# Substitutions in a minibinder against D,D-heptose 1,7-bisphosphate phosphatase

This site asks a binder to satisfy several kinds of chemistry at once. On D,D-heptose 1,7-bisphosphate phosphatase from a Verrucomicrobiota bacterium, acidic side chains lie alongside a strand's backbone and a surface mixing aromatic, aliphatic and polar groups. Burying the greasy parts releases water, but any polar group buried with them needs a new partner.

Target: MKSGRFKAVFLDRDGTLMVDPGYPSKPEQVQVLAGVKEGLTSLRSAGFTLVIVTNQSGIGRGFFTETDFWAVQTRLGTLLGVDLINTTYFCPDHPEKASNRRKPGPGMLFEAADDLDISLGESFMIGDKASDIEAGLNAGVKACVWITEAANVTFAGRKNVWIAPDFKTAVELVLLGEVPKV

Starting binder, 66 residues: QRRPRPRTSRERIRRRIIHALQEIKNKIRVRLERGEESGDTDSPRYAFLQFLLAILEAILAALEAQ

The two are predicted to dock like this:
């Protein structure tokens, strides 16, 4: 069996693609962040499979249901466009009983790679939390882009963790950092 | 609940099918919502998507009840 055929960008949702209102559970709470639709469009044009990987502990905590999660996903898809995001993985686990699917564990990225024939070593992770970056590193992605302020040094010295102030810049770094086309 | 668990490969295939159907269902819901926002709710396309959504919901309910 060949190593994965497709390159991907793994994407955190809350705080990365949309404003994080704290346990979003209703469509009205979806506010897409500036530059996200354009950035995702550029990644699709460059041949990336786009995969959301999101911790949704509000389900395991009993704050909202899987149906509520999908209502939010439907609204996000309406605002972004039906074919822009290829697929979504979510982890409903309560943090105290979490499986390896909950970020910083790589389980959702491994599941996506198996299901979608993704080459993790040619793929990227974009997120706004340290746990997103750790999940990408634990999965063996080519590089992670951490959307955070430039003074943040949590991953200082890691050659494959890049800092961006926003999603637009994160996408630009991914596009510059992919394997040169021949 | 039976003491022995279902075989892992069968459970993985079932979960992959459920995941794929949930993604298709979500994409149908997005198309329906866009039609509602554009006022295109009387079209044969909108009615067909509603029909497909109902079928997918029934299939998912059956798979999740196993």
């Amino acid at each position: 069996m060949k190593s994965g055929r497709f390159k991907a960008v793994f994407l955190d949702r809350d705080g990365t693609l949309m404003v994080d209102p704290g346990y979003p559970s209703k469509p009205e709470q979806v506010q897409v962040l500036a530059g996200v639709k354009e950035g995702l469009t550029s990644l699709r044009s460059a041949g990336f499979t786009l995969v959301i990987v999101t911790n949704q502990s509000g389900i395991g905590r009993g704050f909202f249901t899987e149906t509520d999660f999908w209502a939010v996903q439907t609204r996000l898809g309406t605002l972004l466009g039906v074919d822009l995001i290829n697929t979504t993985y979510f982890c409903p686990d309560h943090p105290e009983k979490a499986s390896n699917r909950r970020k910083p564990g790589p389980g959702m990225l491994f599941e996506a790679a198996d299901d979608l024939d993704i080459s993790l070593g040619e793929s990227f992770m974009i997120g706004d939390k340290a746990s997103d970056i750790e999940a990408g590193l634990n999965a063996g992605v080519k590089a992670c882009v951490w959307i955070t302020e430039a003074a943040n040094v949590t991953f200082a010295g890691r050659k494959n963790v890049w800092i961006a102030p926003d999603f637009k810049t994160a996408v630009e770094l991914v596009l510059l950092g992919e394997v040169p086309k021949v | 609940q039976r003491r022995p668990r279902p075989r892992t490969s069968r459970e993985r295939i079932r979960r992959r099918i459920i995941h794929a159907l949930q993604e298709i269902k979500n994409k149908i819901r997005v198309r329906l919502e866009r039609g509602e926002e554009s006022g295109d709710t009387d079209s044969p396309r909108y009615a067909f998507l509603q029909f497909l959504l109902a079928i997918l919901e029934a299939i998912l309910a059956a798979l999740e009840a196993q």

Every structure and binding effect here comes from a computational model, with nothing measured. Each mutant is made from the best design so far and compared with it, and all substitutions are in the binder.

## Arginine 31 to phenylalanine, arginine 34 to tyrosine

These substitutions bring a large predicted loss. Both sit on the first helix, where Arg31 lies against the target's Val82 and forms a salt bridge with its Asp83, while Arg34 grazes target Thr78 and Gly81. The mutant cannot be placed reliably. Lost charge or poorly fitting rings could be responsible, and the binder stays unchanged.

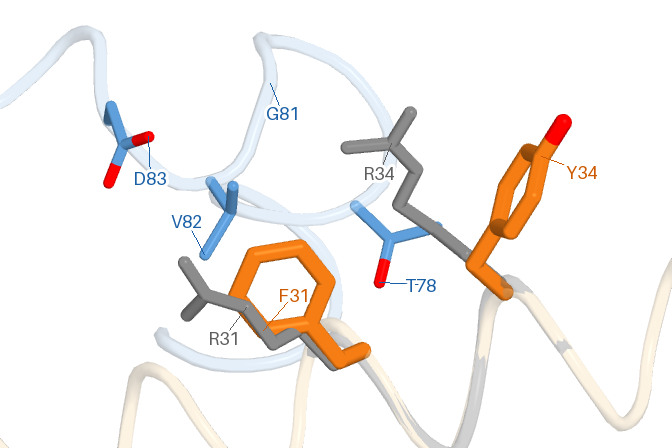
Arginine 31 to phenylalanine and arginine 34 to tyrosine, overlaid on the earlier pose near Thr78, Gly81, Val82 and Asp83, with old side chains gray, new ones orange and target residues blue. Only one of the repeated predictions is pictured each time, with dashes for its possible hydrogen bonds; the discussion ignores those that don't recur across predictions.

## Arginine 2 to phenylalanine, lysine 25 to methionine

The pair is predicted to boost binding. Neither loop position 2 nor helix position 25 holds a lasting contact with the target, before or after. Binder Glu23 gains a hydrogen bond to target Thr87, but the contacts do not explain how the substitutions help. Both are carried forward.

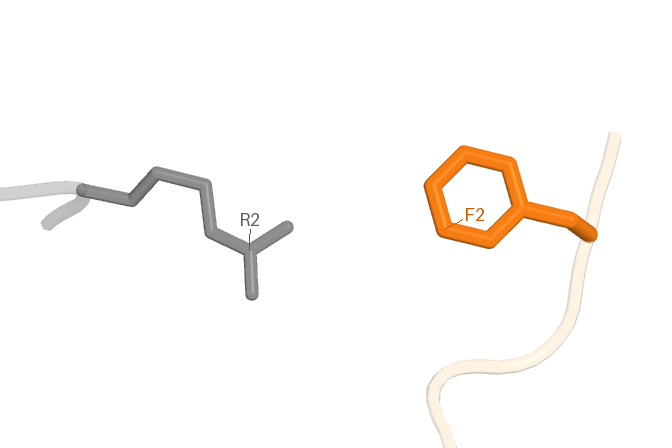
Arginine 2 to phenylalanine, with the old binder overlaid on the new pose and no target residue close enough to draw.

## Arginine 16 to histidine, histidine 19 to alanine

Predicted affinity falls steeply. Arg16 forms salt bridges with the target's Asp114 and Asp115, whereas the shorter, mostly uncharged histidine only brushes Asp115. His19 hydrogen-bonds to target Thr87 and the Thr88 backbone and leans on Tyr89, all of which alanine gives up. Binder Arg12 and Glu23 also lose contacts. Two neighboring anchors seem to go at once, and neither substitution is kept.

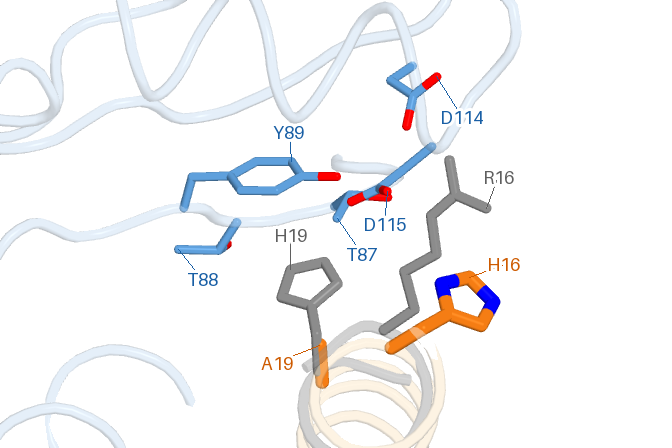
Arginine 16 to histidine and histidine 19 to alanine, beside target Thr87, Thr88, Tyr89, Asp114 and Asp115.

## Histidine 19 to isoleucine, glutamate 23 to threonine, arginine 31 to leucine

This mutant is predicted to be neutral. Ile19 still meets the target's Tyr89 and Leu31 its Val82, but the hydrogen bonds from positions 19 and 23 to the target strand disappear, as does the bridge to Asp83. Binder Arg15 trades target Glu111 for Asp114. Those polar contacts appear dispensable in this combination, perhaps because nonpolar contact remains. The best design so far stands.

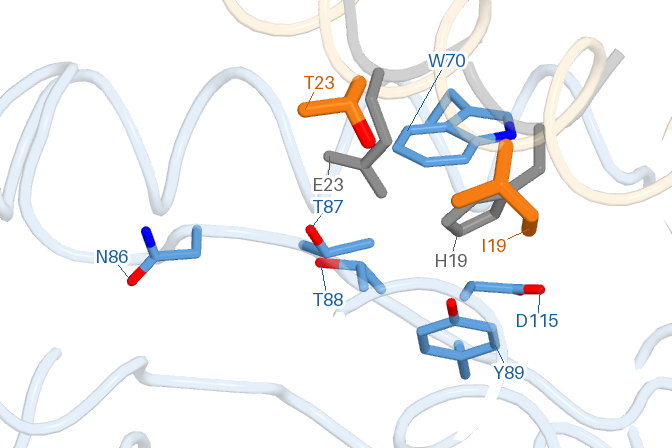
Histidine 19 to isoleucine and glutamate 23 to threonine, near target Trp70, Asn86, Thr87, Thr88 and Tyr89.

## Arginine 15 to lysine, arginine 29 to leucine, arginine 31 to proline

The combination is computed to be strongly unfavorable, with no dependable bound arrangement. Beforehand, Arg15 pairs with the target's Glu111 and Asp115, Arg29 rests on its Thr74, and Arg31 reaches its Val82 and Asp83. Proline lacks the backbone hydrogen that a helix needs, making it a plausible culprit, though its effect is not isolated. All three are dropped.

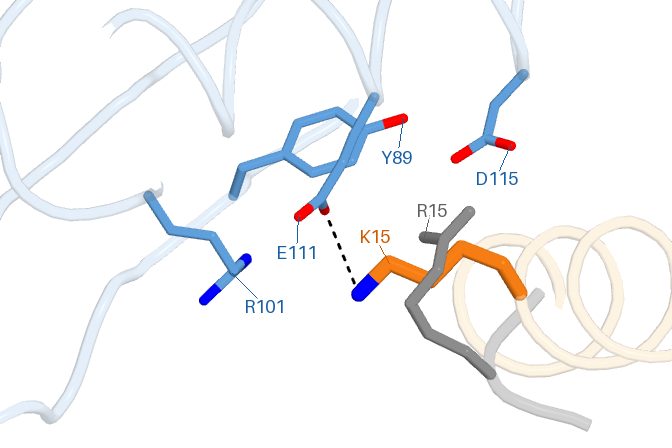
Arginine 15 to lysine, near target Tyr89, Arg101, Glu111 and Asp115.

## Arginine 5 to proline, asparagine 26 to phenylalanine, glutamate 64 to arginine

Predicted affinity rises. Asn26 lies against the target's Trp70 and Gln73 and hydrogen-bonds to its Thr74. Phenylalanine gives up the hydrogen bonding but covers all three residues plus Gly77, whose lack of a side chain may leave room for a ring. On the second helix, the charge reversal at 64 creates a salt bridge with target Glu66. Position 5, in the loop, stays out of contact.

The pose also shifts: binder Pro4 meets target Phe110 and binder Val30 meets target Thr78, while hydrogen bonds to the target's Thr88 backbone are lost. The ring and the salt bridge are both plausible contributors, but cannot be credited separately. All three substitutions enter the best design so far.

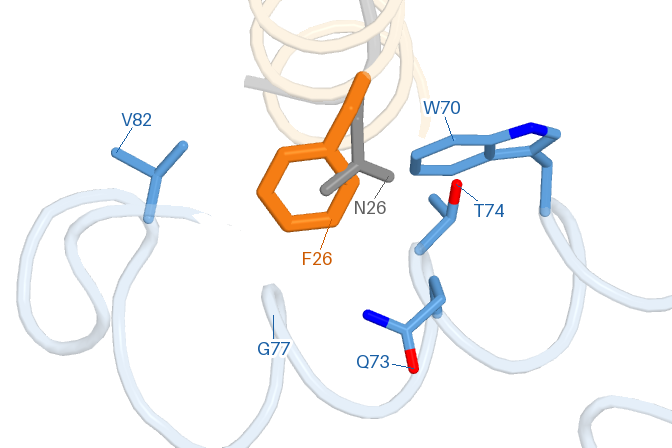
Asparagine 26 to phenylalanine, with target Trp70, Gln73, Thr74, Gly77 and Val82.

## Glutamine 1 to glycine, proline 4 to valine, arginine 31 to leucine

Predicted binding is essentially unchanged. Val4 loses proline's contact with the target's Phe110, and binder Glu23 regains a hydrogen bond to the target's Thr88 backbone. Position 1 stays clear of the target, as does position 31 in the shifted pose, which may explain their tolerance. None is adopted.

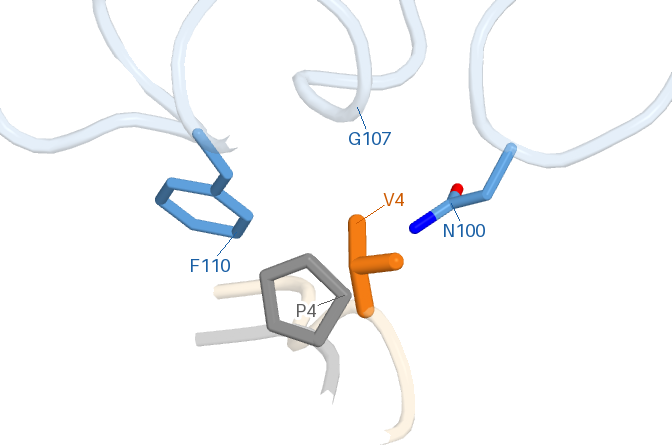
Proline 4 to valine, near target Asn100, Gly107 and Phe110.

## Glutamine 1 to glycine, proline 4 to valine, arginine 34 to glutamine

This set is predicted to be neutral. The loop again lets go of the target's Phe110, and Gln34 only skims target Thr78, whose backbone accepts a hydrogen bond from the original arginine. Both contacts look peripheral, and the design stays as it is.

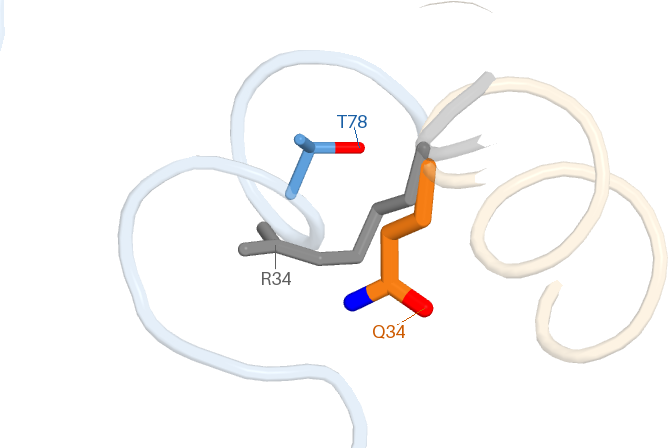
Arginine 34 to glutamine, beside target Thr78.

## Glutamate 23 to threonine, lysine 27 to phenylalanine

No clear gain or loss is predicted. Thr23 preserves glutamate's hydrogen bond to the target's Thr87, suggesting that a negative charge is unnecessary here. Phe27 leaves lysine's partners, target Val82 and Asp83, for Asn86. Binder Arg31 takes over the bridge to Asp83, possibly compensating. Neither substitution is retained.

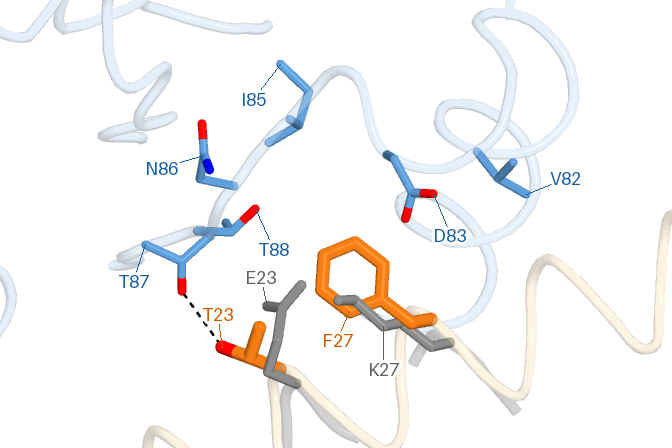
Glutamate 23 to threonine and lysine 27 to phenylalanine, near target Val82, Asp83, Asn86 and Thr87.

## Proline 6 to glycine, histidine 19 to threonine, lysine 27 to phenylalanine

These substitutions are predicted to diminish binding. Thr19 still touches the target's Tyr89 but lacks histidine's hydrogen bond to Thr87. Binder Glu23 also loses its bond to Thr87, and binder Arg15 its bridge to target Glu111. Phe27 keeps target Val82 but not Asp83, and position 6 remains unengaged. Since isoleucine is tolerated at 19 in an earlier combination, the missing bond alone is a weak explanation, and a looser loop could also matter. The mutant is set aside.

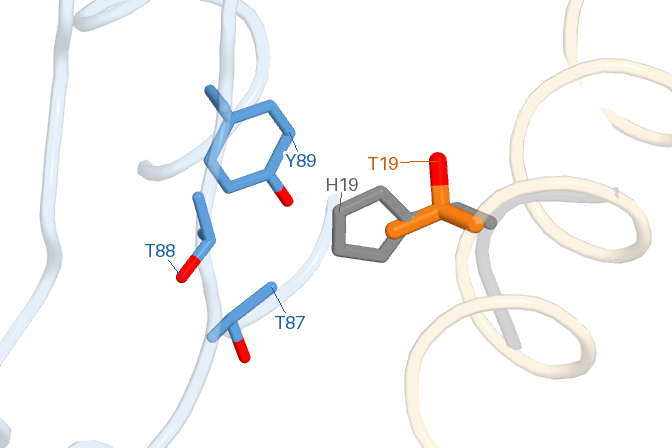
Histidine 19 to threonine, beside target Thr87, Thr88 and Tyr89.

## Proline 4 to valine, aspartate 40 to glutamate

The computed effect is negligible. This time valine maintains the nonpolar contact with the target's Phe110, while loop position 40 stays off the target with either acid. Both original residues remain.

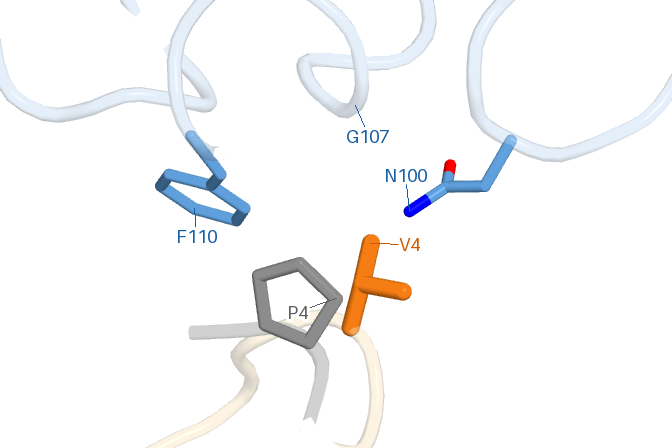
Proline 4 to valine, with target Asn100, Gly107 and Phe110.

## Glutamine 1 to glycine, lysine 27 to phenylalanine

Predicted affinity holds level. Gly1 makes no lasting contact, and Phe27 stays against the target's Val82 while giving up the bridge to Asp83. Binder Phe26 now reaches Val82 too, so nonpolar contact may offset the lost charge pair. The pair is not carried forward.

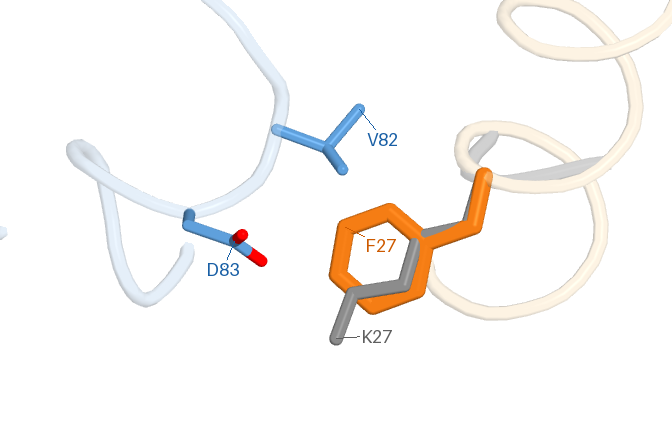
Lysine 27 to phenylalanine, beside target Val82 and Asp83.

## Arginine 15 to asparagine, glutamate 23 to serine, valine 30 to alanine

This mutant is predicted to be severely deleterious, and its position on the target becomes uncertain. Three side chains shrink: Arg15, which bridges the target's Glu111 and Asp115; Glu23, which bonds to its Thr87; and Val30, which nestles among its Thr74, Gly77, Thr78 and Val82. Lost charge pairing and an underfilled hollow are both likely costs, with unknown shares. The substitutions are discarded.

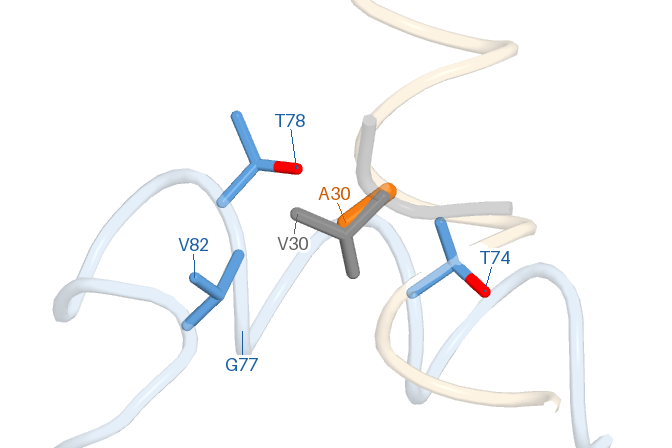
Valine 30 to alanine, among target Thr74, Gly77, Thr78 and Val82.

## Serine 9 to aspartate, lysine 27 to phenylalanine

The model predicts little change in binding. Position 9, early in the first helix, engages the target in neither form. Phe27 again keeps the target's Val82 without the Asp83 bridge, suggesting that a ring can stand in for lysine's hydrocarbon stem. The best design so far is unchanged.

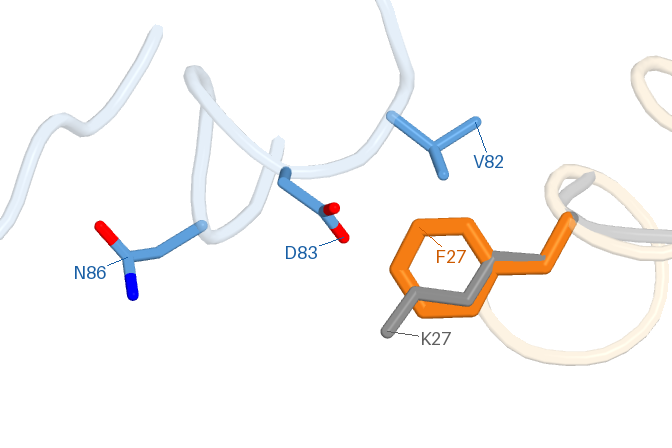
Lysine 27 to phenylalanine, near target Val82, Asp83 and Asn86.

## Arginine 12 to lysine, histidine 19 to tryptophan

A large predicted loss follows, and no trustworthy pose emerges. Arg12 originally pairs with the target's Asp114, and His19 fits against its Thr87 and Tyr89. Lysine keeps the charge but lacks arginine's broad hydrogen-bonding head, while tryptophan may be too bulky beside the strand. Either could be the cause, and neither is kept.

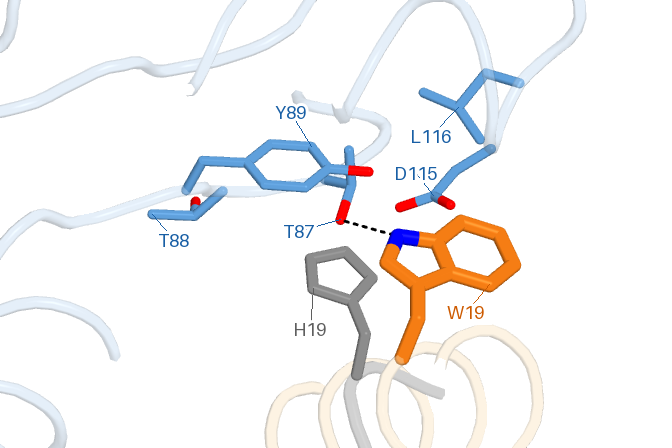
Histidine 19 to tryptophan, near target Thr87, Thr88, Tyr89, Asp115 and Leu116.

## Lysine 27 to phenylalanine, arginine 31 to leucine

Together these are predicted to be neutral. Phe27 rests on the target's Val82, and Leu31, like the arginine it replaces, stays out of contact. Neither can pair with target Asp83, and binder Glu33 loses its bridge to target Arg75, so both salt bridges appear expendable here. The mutant is not taken further.

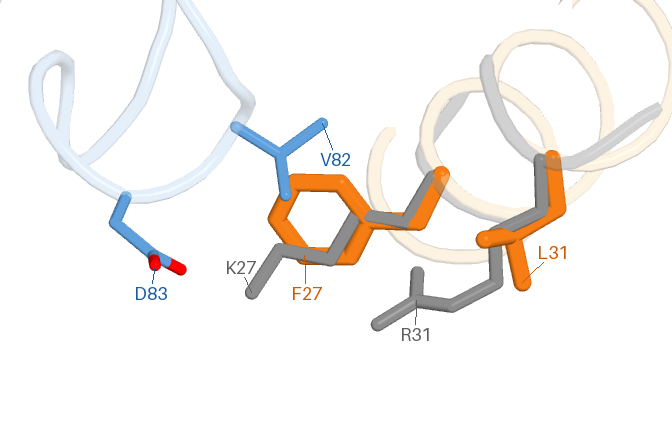
Lysine 27 to phenylalanine and arginine 31 to leucine, near target Val82 and Asp83.

## Phenylalanine 2 to isoleucine, histidine 19 to tyrosine, glutamate 33 to leucine

Predicted affinity falls sharply. Position 2 only skirts the target either way. Tyr19 stays on the target's Tyr89 but hydrogen-bonds to Arg101 and Glu111 instead of Thr87, and binder Arg15 loses its bridge to Glu111. Leu33 still touches target Thr74 and Thr78, but gives up glutamate's hydrogen bond to Thr78 and bridge to Arg75. Disruption at either end of the helix may be responsible, and none of the three is retained.

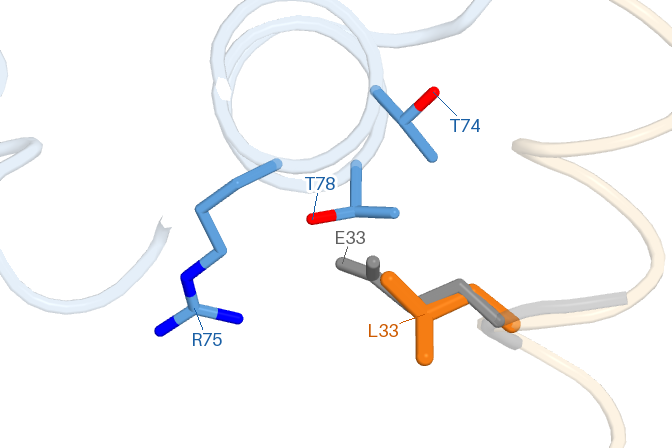
Glutamate 33 to leucine, beside target Thr74, Arg75 and Thr78.

## The resulting design

The best design overall carries arginine 2 to phenylalanine, arginine 5 to proline, lysine 25 to methionine, asparagine 26 to phenylalanine and glutamate 64 to arginine. It is predicted to bind better than the starting design, with a confidently modelled interface.

Final binder: QFRPPPRTSRERIRRRIIHALQEIMFKIRVRLERGEESGDTDSPRYAFLQFLLAILEAILAALRAQ

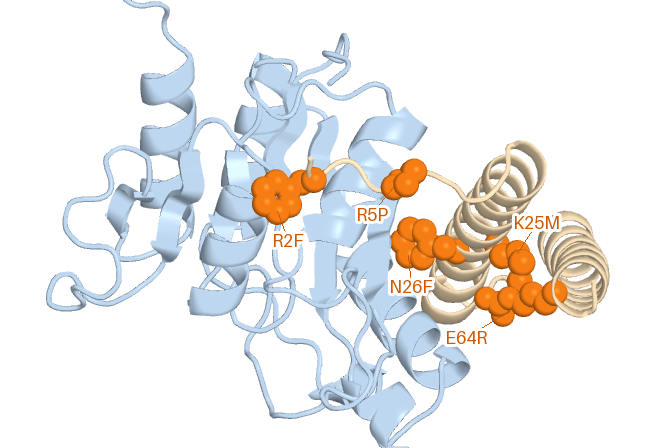
The whole final complex, with the target pale blue, the binder pale orange and side chains that differ from the start shown as orange spheres.

## What the predictions favor at this site

The predictions favor a long helix with a nonpolar center and charged flanks, though every inference rests on combined substitutions. Binder positions 12, 15 and 16 suit arginine, facing the target's Glu111, Asp114 and Asp115. In the center, phenylalanine at 26 and valine at 30 cover the target surface from Trp70 to Val82. Further along, glutamates at 33 and 37 meet target Arg75, and on the second helix, arginine at 64 complements target Glu66.

Binder position 19 suits a medium-sized side chain against target Tyr89: histidine, or isoleucine in one combination. Position 23 accepts glutamate or threonine beside target Thr87. Lysine or phenylalanine serves at 27 and arginine or leucine at 31, with no predicted gain from swapping.

The changes to avoid are those found in mutants with predicted losses: replacing arginines 12, 15 or 16, putting alanine, threonine or a large aromatic at 19, shrinking Val30, making position 33 nonpolar, placing aromatics at 31 and 34 together, and putting proline within the binding helix.